Scientist: The target is a lipocalin-like protein from Flavobacteriaceae: MRYLFLAVIFFSLLTGCSKDENQPELQGSWYLKSFQCCLAPEETYEDGEITWTFGEEGVLTVEIPGEVDEYSSLPLKFSDTYMYTSTSKTIKIKSLVFDYYFEGKTLVLADSPETDGSIIRFTAK

The starting binder is a nanobody: QVQLVETGGGLVQPGGSLRLSCTASGFDDDYDILTWYRQAPGKQRELVAVIFIRTNKTNYTDSVRGRFTISRDNTKNMVYLQMNSLKPEDTAVYYCNVIFTRSWGQGTQVTVSS

Co-folded model of the target and the binder:
Amino acid sequence: MRYLFLAVIFFSLLTGCSKDENQPELQGSWYLKSFQCCLAPEETYEDGEITWTFGEEGVLTVEIPGEVDEYSSLPLKFSDTYMYTSTSKTIKIKSLVFDYYFEGKTLVLADSPETDGSIIRFTAK
Amino acid sequence: QVQLVETGGGLVQPGGSLRLSCTASGFDDDYDILTWYRQAPGKQRELVAVIFIRTNKTNYTDSVRGRFTISRDNTKNMVYLQMNSLKPEDTAVYYCNVIFTRSWGQGTQVTVSS
């Protein structure tokens, strides 16, 4: 008298089993929300005024459906595409170099913000 | 690659004047904000003045506004800092830079002392 007691467990479909779900990644689309640089006042933007998309193969797409003020300090003032490179801590776009990090789900690009005042803040699209 | 050479520093008495010069090359013309920074002993490097190449707009840190003037000539490769009414607290090594590029020259020493 013998019964089969081991069922093969079929909990194999872990939807969202990506180990990266709770950690933001650079790759993706971001709304530029604020910028401060260049001894100038902070500039703020509404969602969709300026969108940066860090794509695959090192392609950055900047989308600006309207216009940025010509007197703005903002880098990349026009809709265009760029090549970028990144490490775990830095982004280079042409000759521009930023440190980057995350504050929760907010992407921050900075260049010595304590002393130079250069900081860009994004929220995920 | 960005290359930067600063000149024109020296020793000057309080109330005196100096004109700093910078040759800046190898930067992307589409994105050029030219700057002067300074670093006093034991302090972090600070942004002093900026000039936007396309509009010629200028900005200054509060401690130098009205005393310092950033300019460039029409060759696009020369940046100047006219420093008037110099004070002992202006003593520092002065650096020009193209903003965000993290390329630095050797700087030029300015010493304001009686």
């Amino acid at each position: 008298m013998r019964y089969l007691f081991l069922a093969v467990i079929f909990f194999s479909l872990l939807t969202g089993c990506s180990k990266d779900e709770n950690q933001p990644e650079l790759q993706g689309s971001w709304y530029l929300k604020s910028f401060q640089c260049c001894l100038a006042p902070e500039e703020t933007y509404e969602d969709g005024e300026i969108t940066w998309t860090f794509g695959e193969e090192g392609v950055l797409t900047v989308e600006i459906p309207g216009e940025v003020d010509e007197y703005s300090s903002l880098p990349l003032k026009f809709s265009d595409t760029y090549m970028y490179t990144s490490t775990s801590k830095t982004i280079k776009i042409k000759s521009l170099v930023f440190d980057y990090y995350f504050e929760g789900k907010t992407l921050v690009l900075a260049d010595s913000p304590e002393t130079d005042g250069s900081i860009i803040r994004f929220t995920a699209k | 690659q960005v290359q930067l050479v600063e000149t024109g520093g020296g020793l000057v008495q309080p109330g005196g004047s100096l004109r700093l010069s910078c040759t800046a090359s190898g930067f992307d013309d589409d994105y050029d904000i030219l700057t002067w920074y300074r670093q006093a002993p034991g302090k972090q490097r600070e942004l002093v003045a900026v000039i936007f190449i396309r509009t010629n707009k200028t900005n200054y840190t509060d401690s130098v506004r009205g005393r310092f003037t950033i300019s460039r000539d029409n060759t696009k490769n020369m940046v100047y800092l006219q420093m008037n009414s110099l004070k002992p607290e202006d003593t520092a090594v002065y650096y020009c830079n193209v903003i965000f590029t993290r390329s630095w020259g050797q700087g030029t020493q300015v010493t304001v002392s009686s």

Numbering each chain sequentially, how does it sit?

Colleague: Structures and outcomes here are all computed, not measured. CDR1 lies against the target's Lys94 and Leu96. CDR2 and the nearby framework cover its Cys38, Leu39 and Tyr71 to Ser73. In CDR3, Phe100 pairs backbones with the target's Val97, while Arg102 forms salt bridges with its Asp99 and Asp111. This design is our first reference.

Scientist: Does T101S, in CDR3, outperform it at binding?

Colleague: Yes, it is predicted to, and it becomes the reference. Thr101 rests against the target's Ser95, whereas serine makes no lasting contact. However, the binder's Asp30 gains hydrogen bonds to Ser95's side chain and backbone. Removing a methyl group may let CDR1 settle closer.

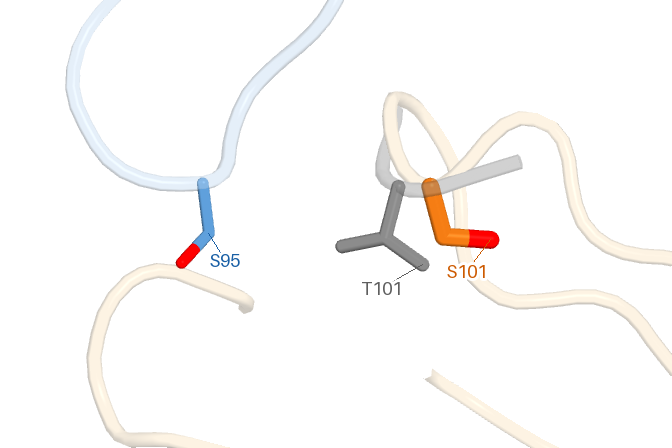
T101S beside the target's Ser95, with the old side chain gray, the new one orange and target residues blue. Here and below, any dashes link polar atoms that lie close in one sampled model; the discussion ignores those that don't recur across predictions.

Scientist: Does F52P, in CDR2, undermine what the reference does well?

Colleague: Yes, predicted binding falls sharply. Phe52 lies against the target's Cys38 and Ser73, and proline holds neither. Losing the broad ring probably leaves a gap, and proline may also strain the backbone.

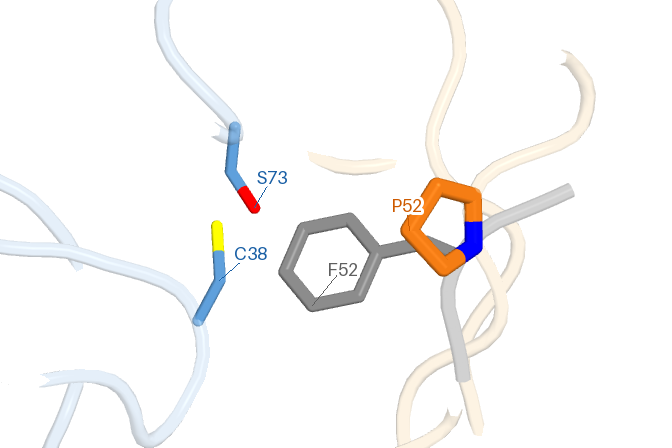
F52P with the target's Cys38 and Ser73.

Scientist: Would you rate L34M, in CDR1, positive, negative or null for affinity?

Colleague: Null, most likely, so the reference stays. Neither side chain keeps contact with the target, making this a mild hydrophobic swap outside the interface.

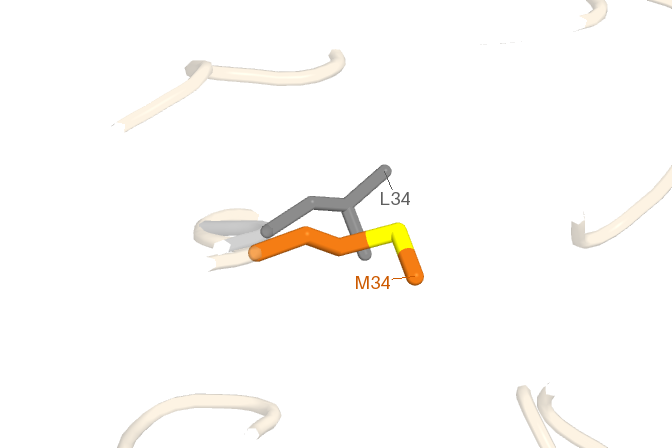
L34M, with no target residue near enough to draw.

Scientist: What does I33E, next door, do to affinity?

Colleague: It lowers it greatly in the model. Ile33 sits against the target's Cys38, which glutamate only grazes. The binder shifts, and its Asp30 loses a salt bridge to the target's Lys94. A carboxylate is probably costly to bury in this nonpolar spot.

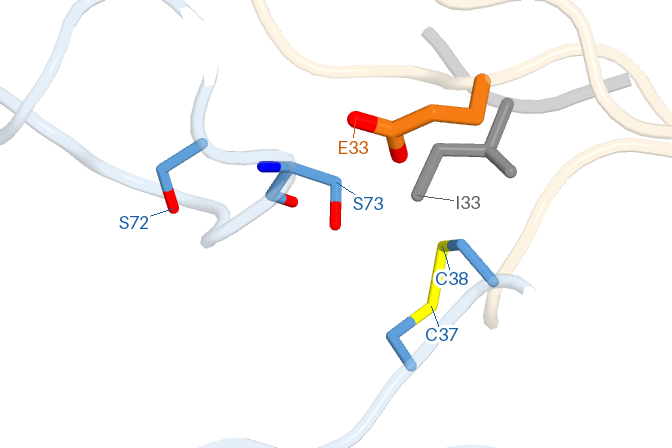
I33E with the target's Cys37, Cys38, Ser72 and Ser73.

Scientist: True or false: Y31T, in CDR1, changes binding very little.

Colleague: False; predicted binding deteriorates. Tyr31 covers the target's Ser95 and Leu96 and hydrogen-bonds to Ser95's backbone. Threonine hardly reaches Ser95, and the binder's Asp30 loses its hydrogen bonds there too. The shorter side chain seems unable to support this patch.

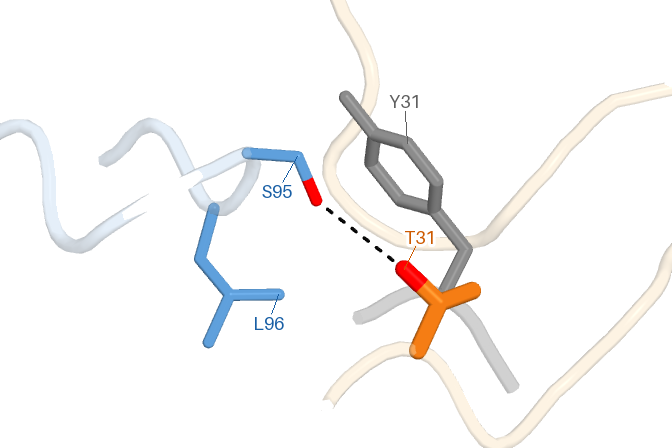
Y31T with the target's Ser95 and Leu96.

Scientist: Would I regret ordering D28T with T55E, in CDR1 and CDR2?

Colleague: No, the pair improves predicted binding and becomes the reference. Thr28 keeps the aspartate's hydrogen bond to the target's Ser95. Glu55 lies on the target's Tyr71, as threonine does, though it comes near the like-charged Glu43. Elsewhere, the binder's Asp30 gains contact with Leu96, and its Ile33 with Cys37. The direct contacts don't explain the gain, and neither mutation can take sole credit.

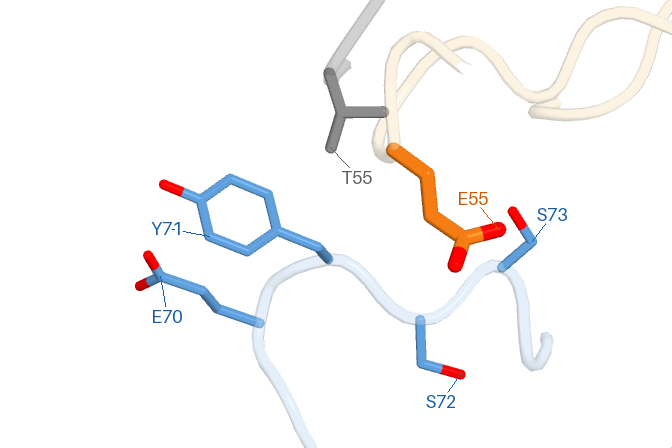
T55E with the target's Glu70, Tyr71, Ser72 and Ser73.

Scientist: Does the Y31F mutant outperform this reference?

Colleague: No, they are predicted to perform alike, so Tyr31 stays. Phenylalanine gives up the hydrogen bond but still covers the target's Ser95 and Leu96. Taken with the threonine result, this suggests the ring matters more than the hydroxyl.

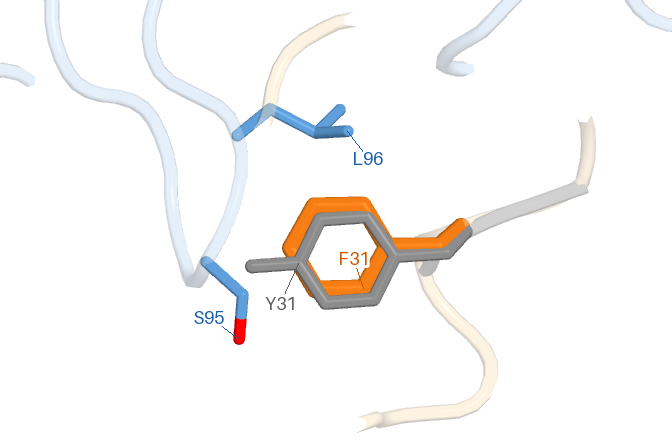
Y31F with the target's Ser95 and Leu96.

Scientist: Does D30N with E55D undermine the reference?

Colleague: Yes, severely, by the prediction. Asp30 has a salt bridge to the target's Lys94 and hydrogen bonds to Ser95; neutral asparagine loses these and merely brushes Leu76. The shorter Asp55 nearly lets go of the target's Tyr71. I suspect the lost charge, since neighbouring CDR1 contacts also go, but the mutations aren't separated.

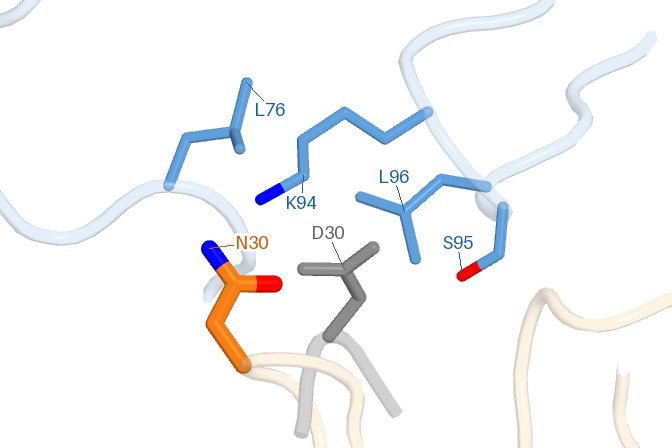
D30N with the target's Leu76, Lys94, Ser95 and Leu96.

Scientist: How would you rate F52Y with N59L, both in CDR2?

Colleague: Strongly negative, most likely. Phe52 now nestles among the target's Cys37, Cys38, Ala40 and Ser73. Tyrosine hydrogen-bonds to Cys38's backbone but packs only against Ser73. Leu59 touches the target's Leu39 and Ala40, yet cannot make asparagine's hydrogen bond to Leu39's backbone. Either trade could be responsible.

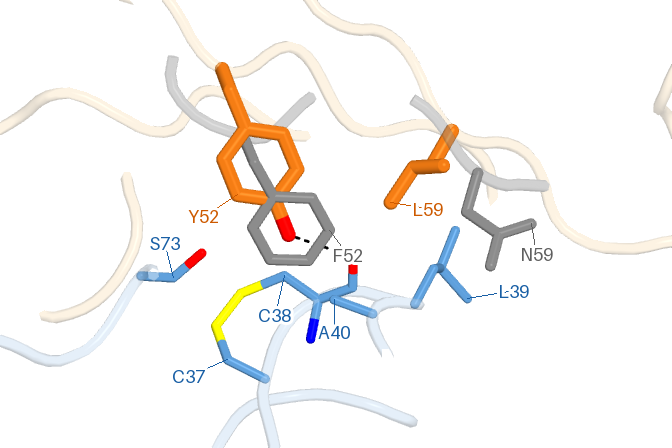
F52Y and N59L with the target's Cys37, Cys38, Leu39, Ala40 and Ser73.

Scientist: What do T28P and F100P together do to affinity?

Colleague: They lower it steeply in the model. Pro28 touches the target's Ser95 without threonine's hydrogen bond. Phe100 sits among the target's Pro75, Leu96, Phe98 and Ile120, with backbone hydrogen bonds to Val97 and Asp111. Pro100 keeps some packing but neither bond. Proline has no backbone NH to donate, so it plausibly disrupts the strand pairing, though both mutations may contribute.

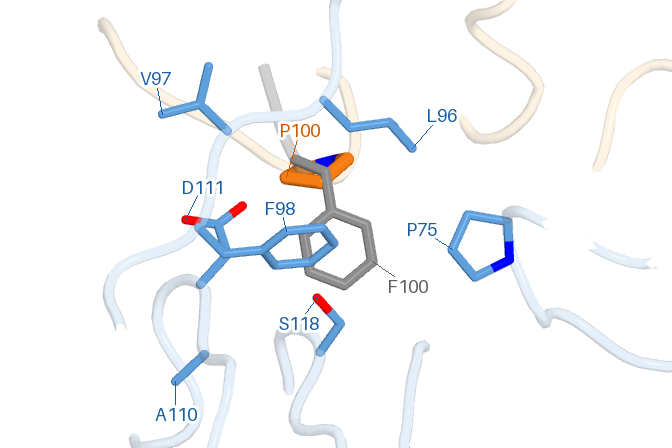
F100P with target residues including Leu96, Val97, Phe98 and Asp111.

Scientist: True or false: V98R, in CDR3, changes binding very little.

Colleague: False; computed binding deteriorates badly. Val98 only skims the target's Asp111. Arginine reaches its Ser95 and forms hydrogen bonds, but the binder's Tyr31 loses its hold on that same residue. The long side chain seems to compete with CDR1.

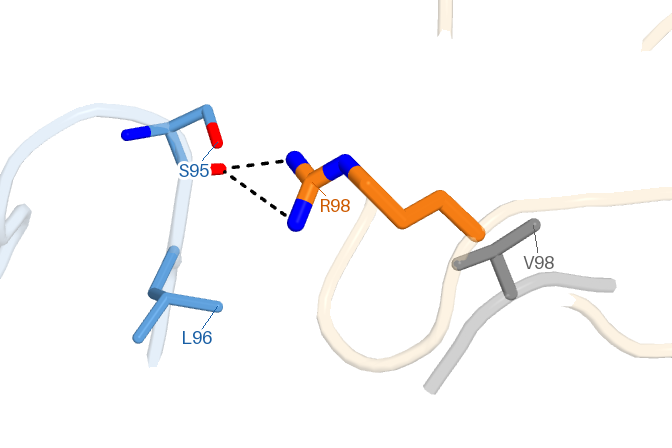
V98R with the target's Ser95 and Leu96.

Scientist: Would I regret ordering I33S with F52W?

Colleague: Probably; predicted binding gets far worse. Both new side chains hydrogen-bond to the target's Ser73, but serine gives up isoleucine's packing on Cys37 and Cys38, and tryptophan loses phenylalanine's contact with Cys37. The binder shifts, breaking its Asp30 salt bridge. Shrinking one side chain while enlarging the other may spoil their joint fit.

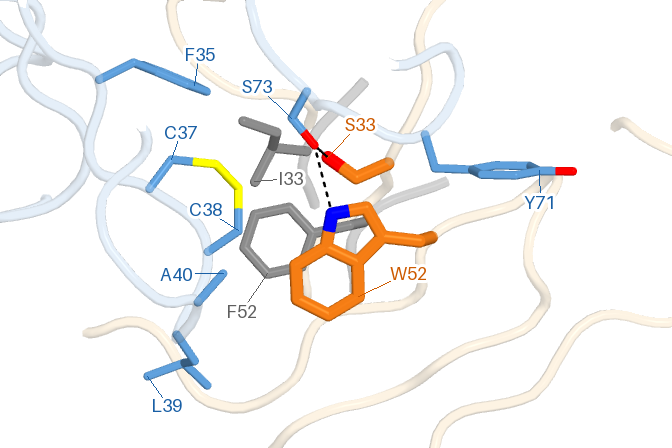
I33S and F52W with target residues including Cys37, Cys38, Ala40 and Ser73.

Scientist: Does the I33R mutant outperform the reference?

Colleague: No, it is predicted to underperform by a wide margin. Arginine still touches the target's Cys38 and hydrogen-bonds to the backbone of Ser73 and Leu74, but loses isoleucine's packing on Cys37 and Ser73. With both charges faring poorly, this site appears to prefer a compact hydrophobe.

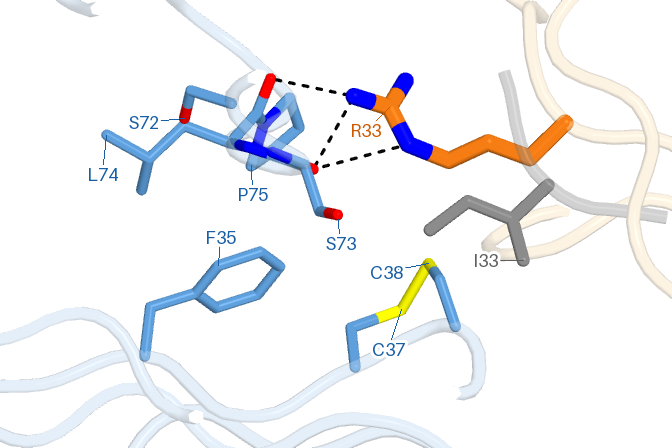
I33R with target residues including Cys37, Cys38, Ser73 and Leu74.

Scientist: Does R54K with I99T, in CDR2 and CDR3, undermine the reference?

Colleague: No, it keeps pace in the model, and the reference stays. Arg54 touches the target's Tyr71 but sits near the like-charged Lys77; lysine does neither. Thr99 trades isoleucine's contact with the target's Cys38 for one with Asp111. Both positions may be tolerant, or the effects may cancel.

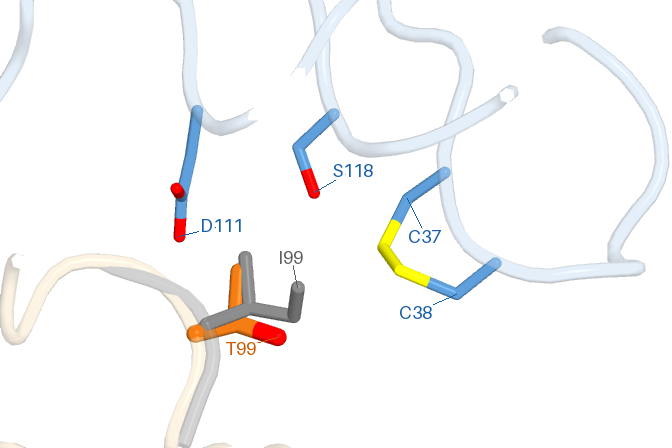
I99T with the target's Cys37, Cys38, Asp111 and Ser118.

Scientist: Positive, negative or null for D30P with F52I?

Colleague: Very negative, most likely. Proline drops all of Asp30's contacts with the target's Lys94, Ser95 and Leu96. Isoleucine only grazes its Tyr71 and Ser73, leaving the Cys37 and Cys38 surface that Phe52 covers. Two patches suffer at once, so the blame can't be divided.

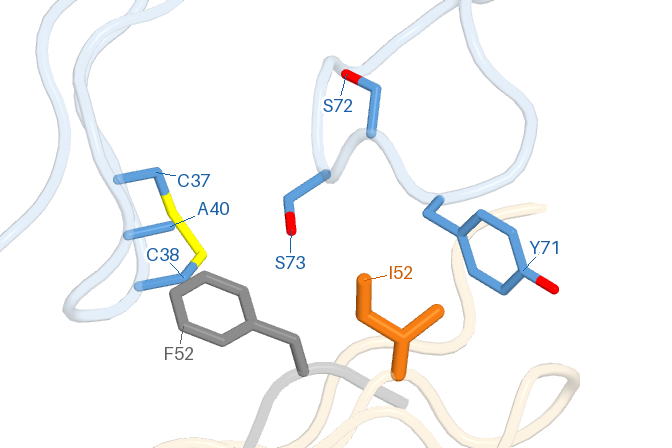
F52I with target residues including Cys37, Cys38, Tyr71 and Ser73.

Scientist: What do V50T and F100H, in CDR2 and CDR3, do to affinity?

Colleague: They raise it, as modelled, and this mutant becomes the reference. Threonine, shaped much like valine, stays against the target's Cys38 and adds a hydrogen bond to its backbone. Histidine loses phenylalanine's contact with the target's Pro75 and Ile120, but keeps Leu96, Phe98 and both backbone bonds, and hydrogen-bonds to Ser118. The binder's Glu55 also gains a salt bridge to Lys77. Each mutation adds a polar bond with little change of shape, which may explain their joint benefit.

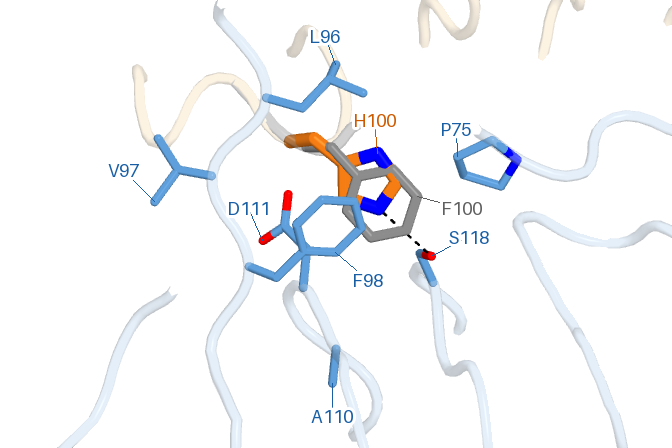
F100H with target residues including Leu96, Val97, Phe98, Asp111 and Ser118.

Scientist: Which design is best overall?

Colleague: That one, carrying D28T, V50T, T55E, F100H and T101S. It is predicted to bind far better than the start, with a confidently modelled interface: QVQLVETGGGLVQPGGSLRLSCTASGFTDDYDILTWYRQAPGKQRELVATIFIRENKTNYTDSVRGRFTISRDNTKNMVYLQMNSLKPEDTAVYYCNVIHSRSWGQGTQVTVSS

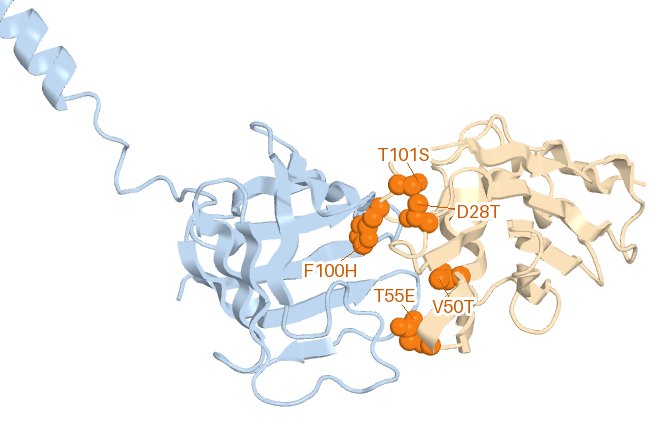
The final complex, with the target pale blue, the binder pale orange and side chains that differ from the start as orange spheres.

Scientist: So what does this target want from a binder?

Colleague: The predictions favor holding three patches. Against the target's Lys94 to Leu96, keep the binder's acidic Asp30 and an aromatic ring at 31, with a small serine at 101 nearby. Around the target's Cys37, Cys38 and Ser73, they favor hydrophobic Ile33 and Phe52. Along the target's Val97 strand, position 100 appears to need a ring and a backbone free to hydrogen-bond, with the binder's Arg102 meeting the target's Asp99. The binder's Thr28, Thr50, Glu55 and His100 supply polar contacts, though each is supported only as part of a pair.

Avoid charge at binder position 33, a short side chain at 31, arginine at 98 and proline at 52, and be wary of proline at 30 or 100. In these predictions, new hydrogen bonds accompany gains when the surrounding fit largely survives, and seldom make up for displacing it.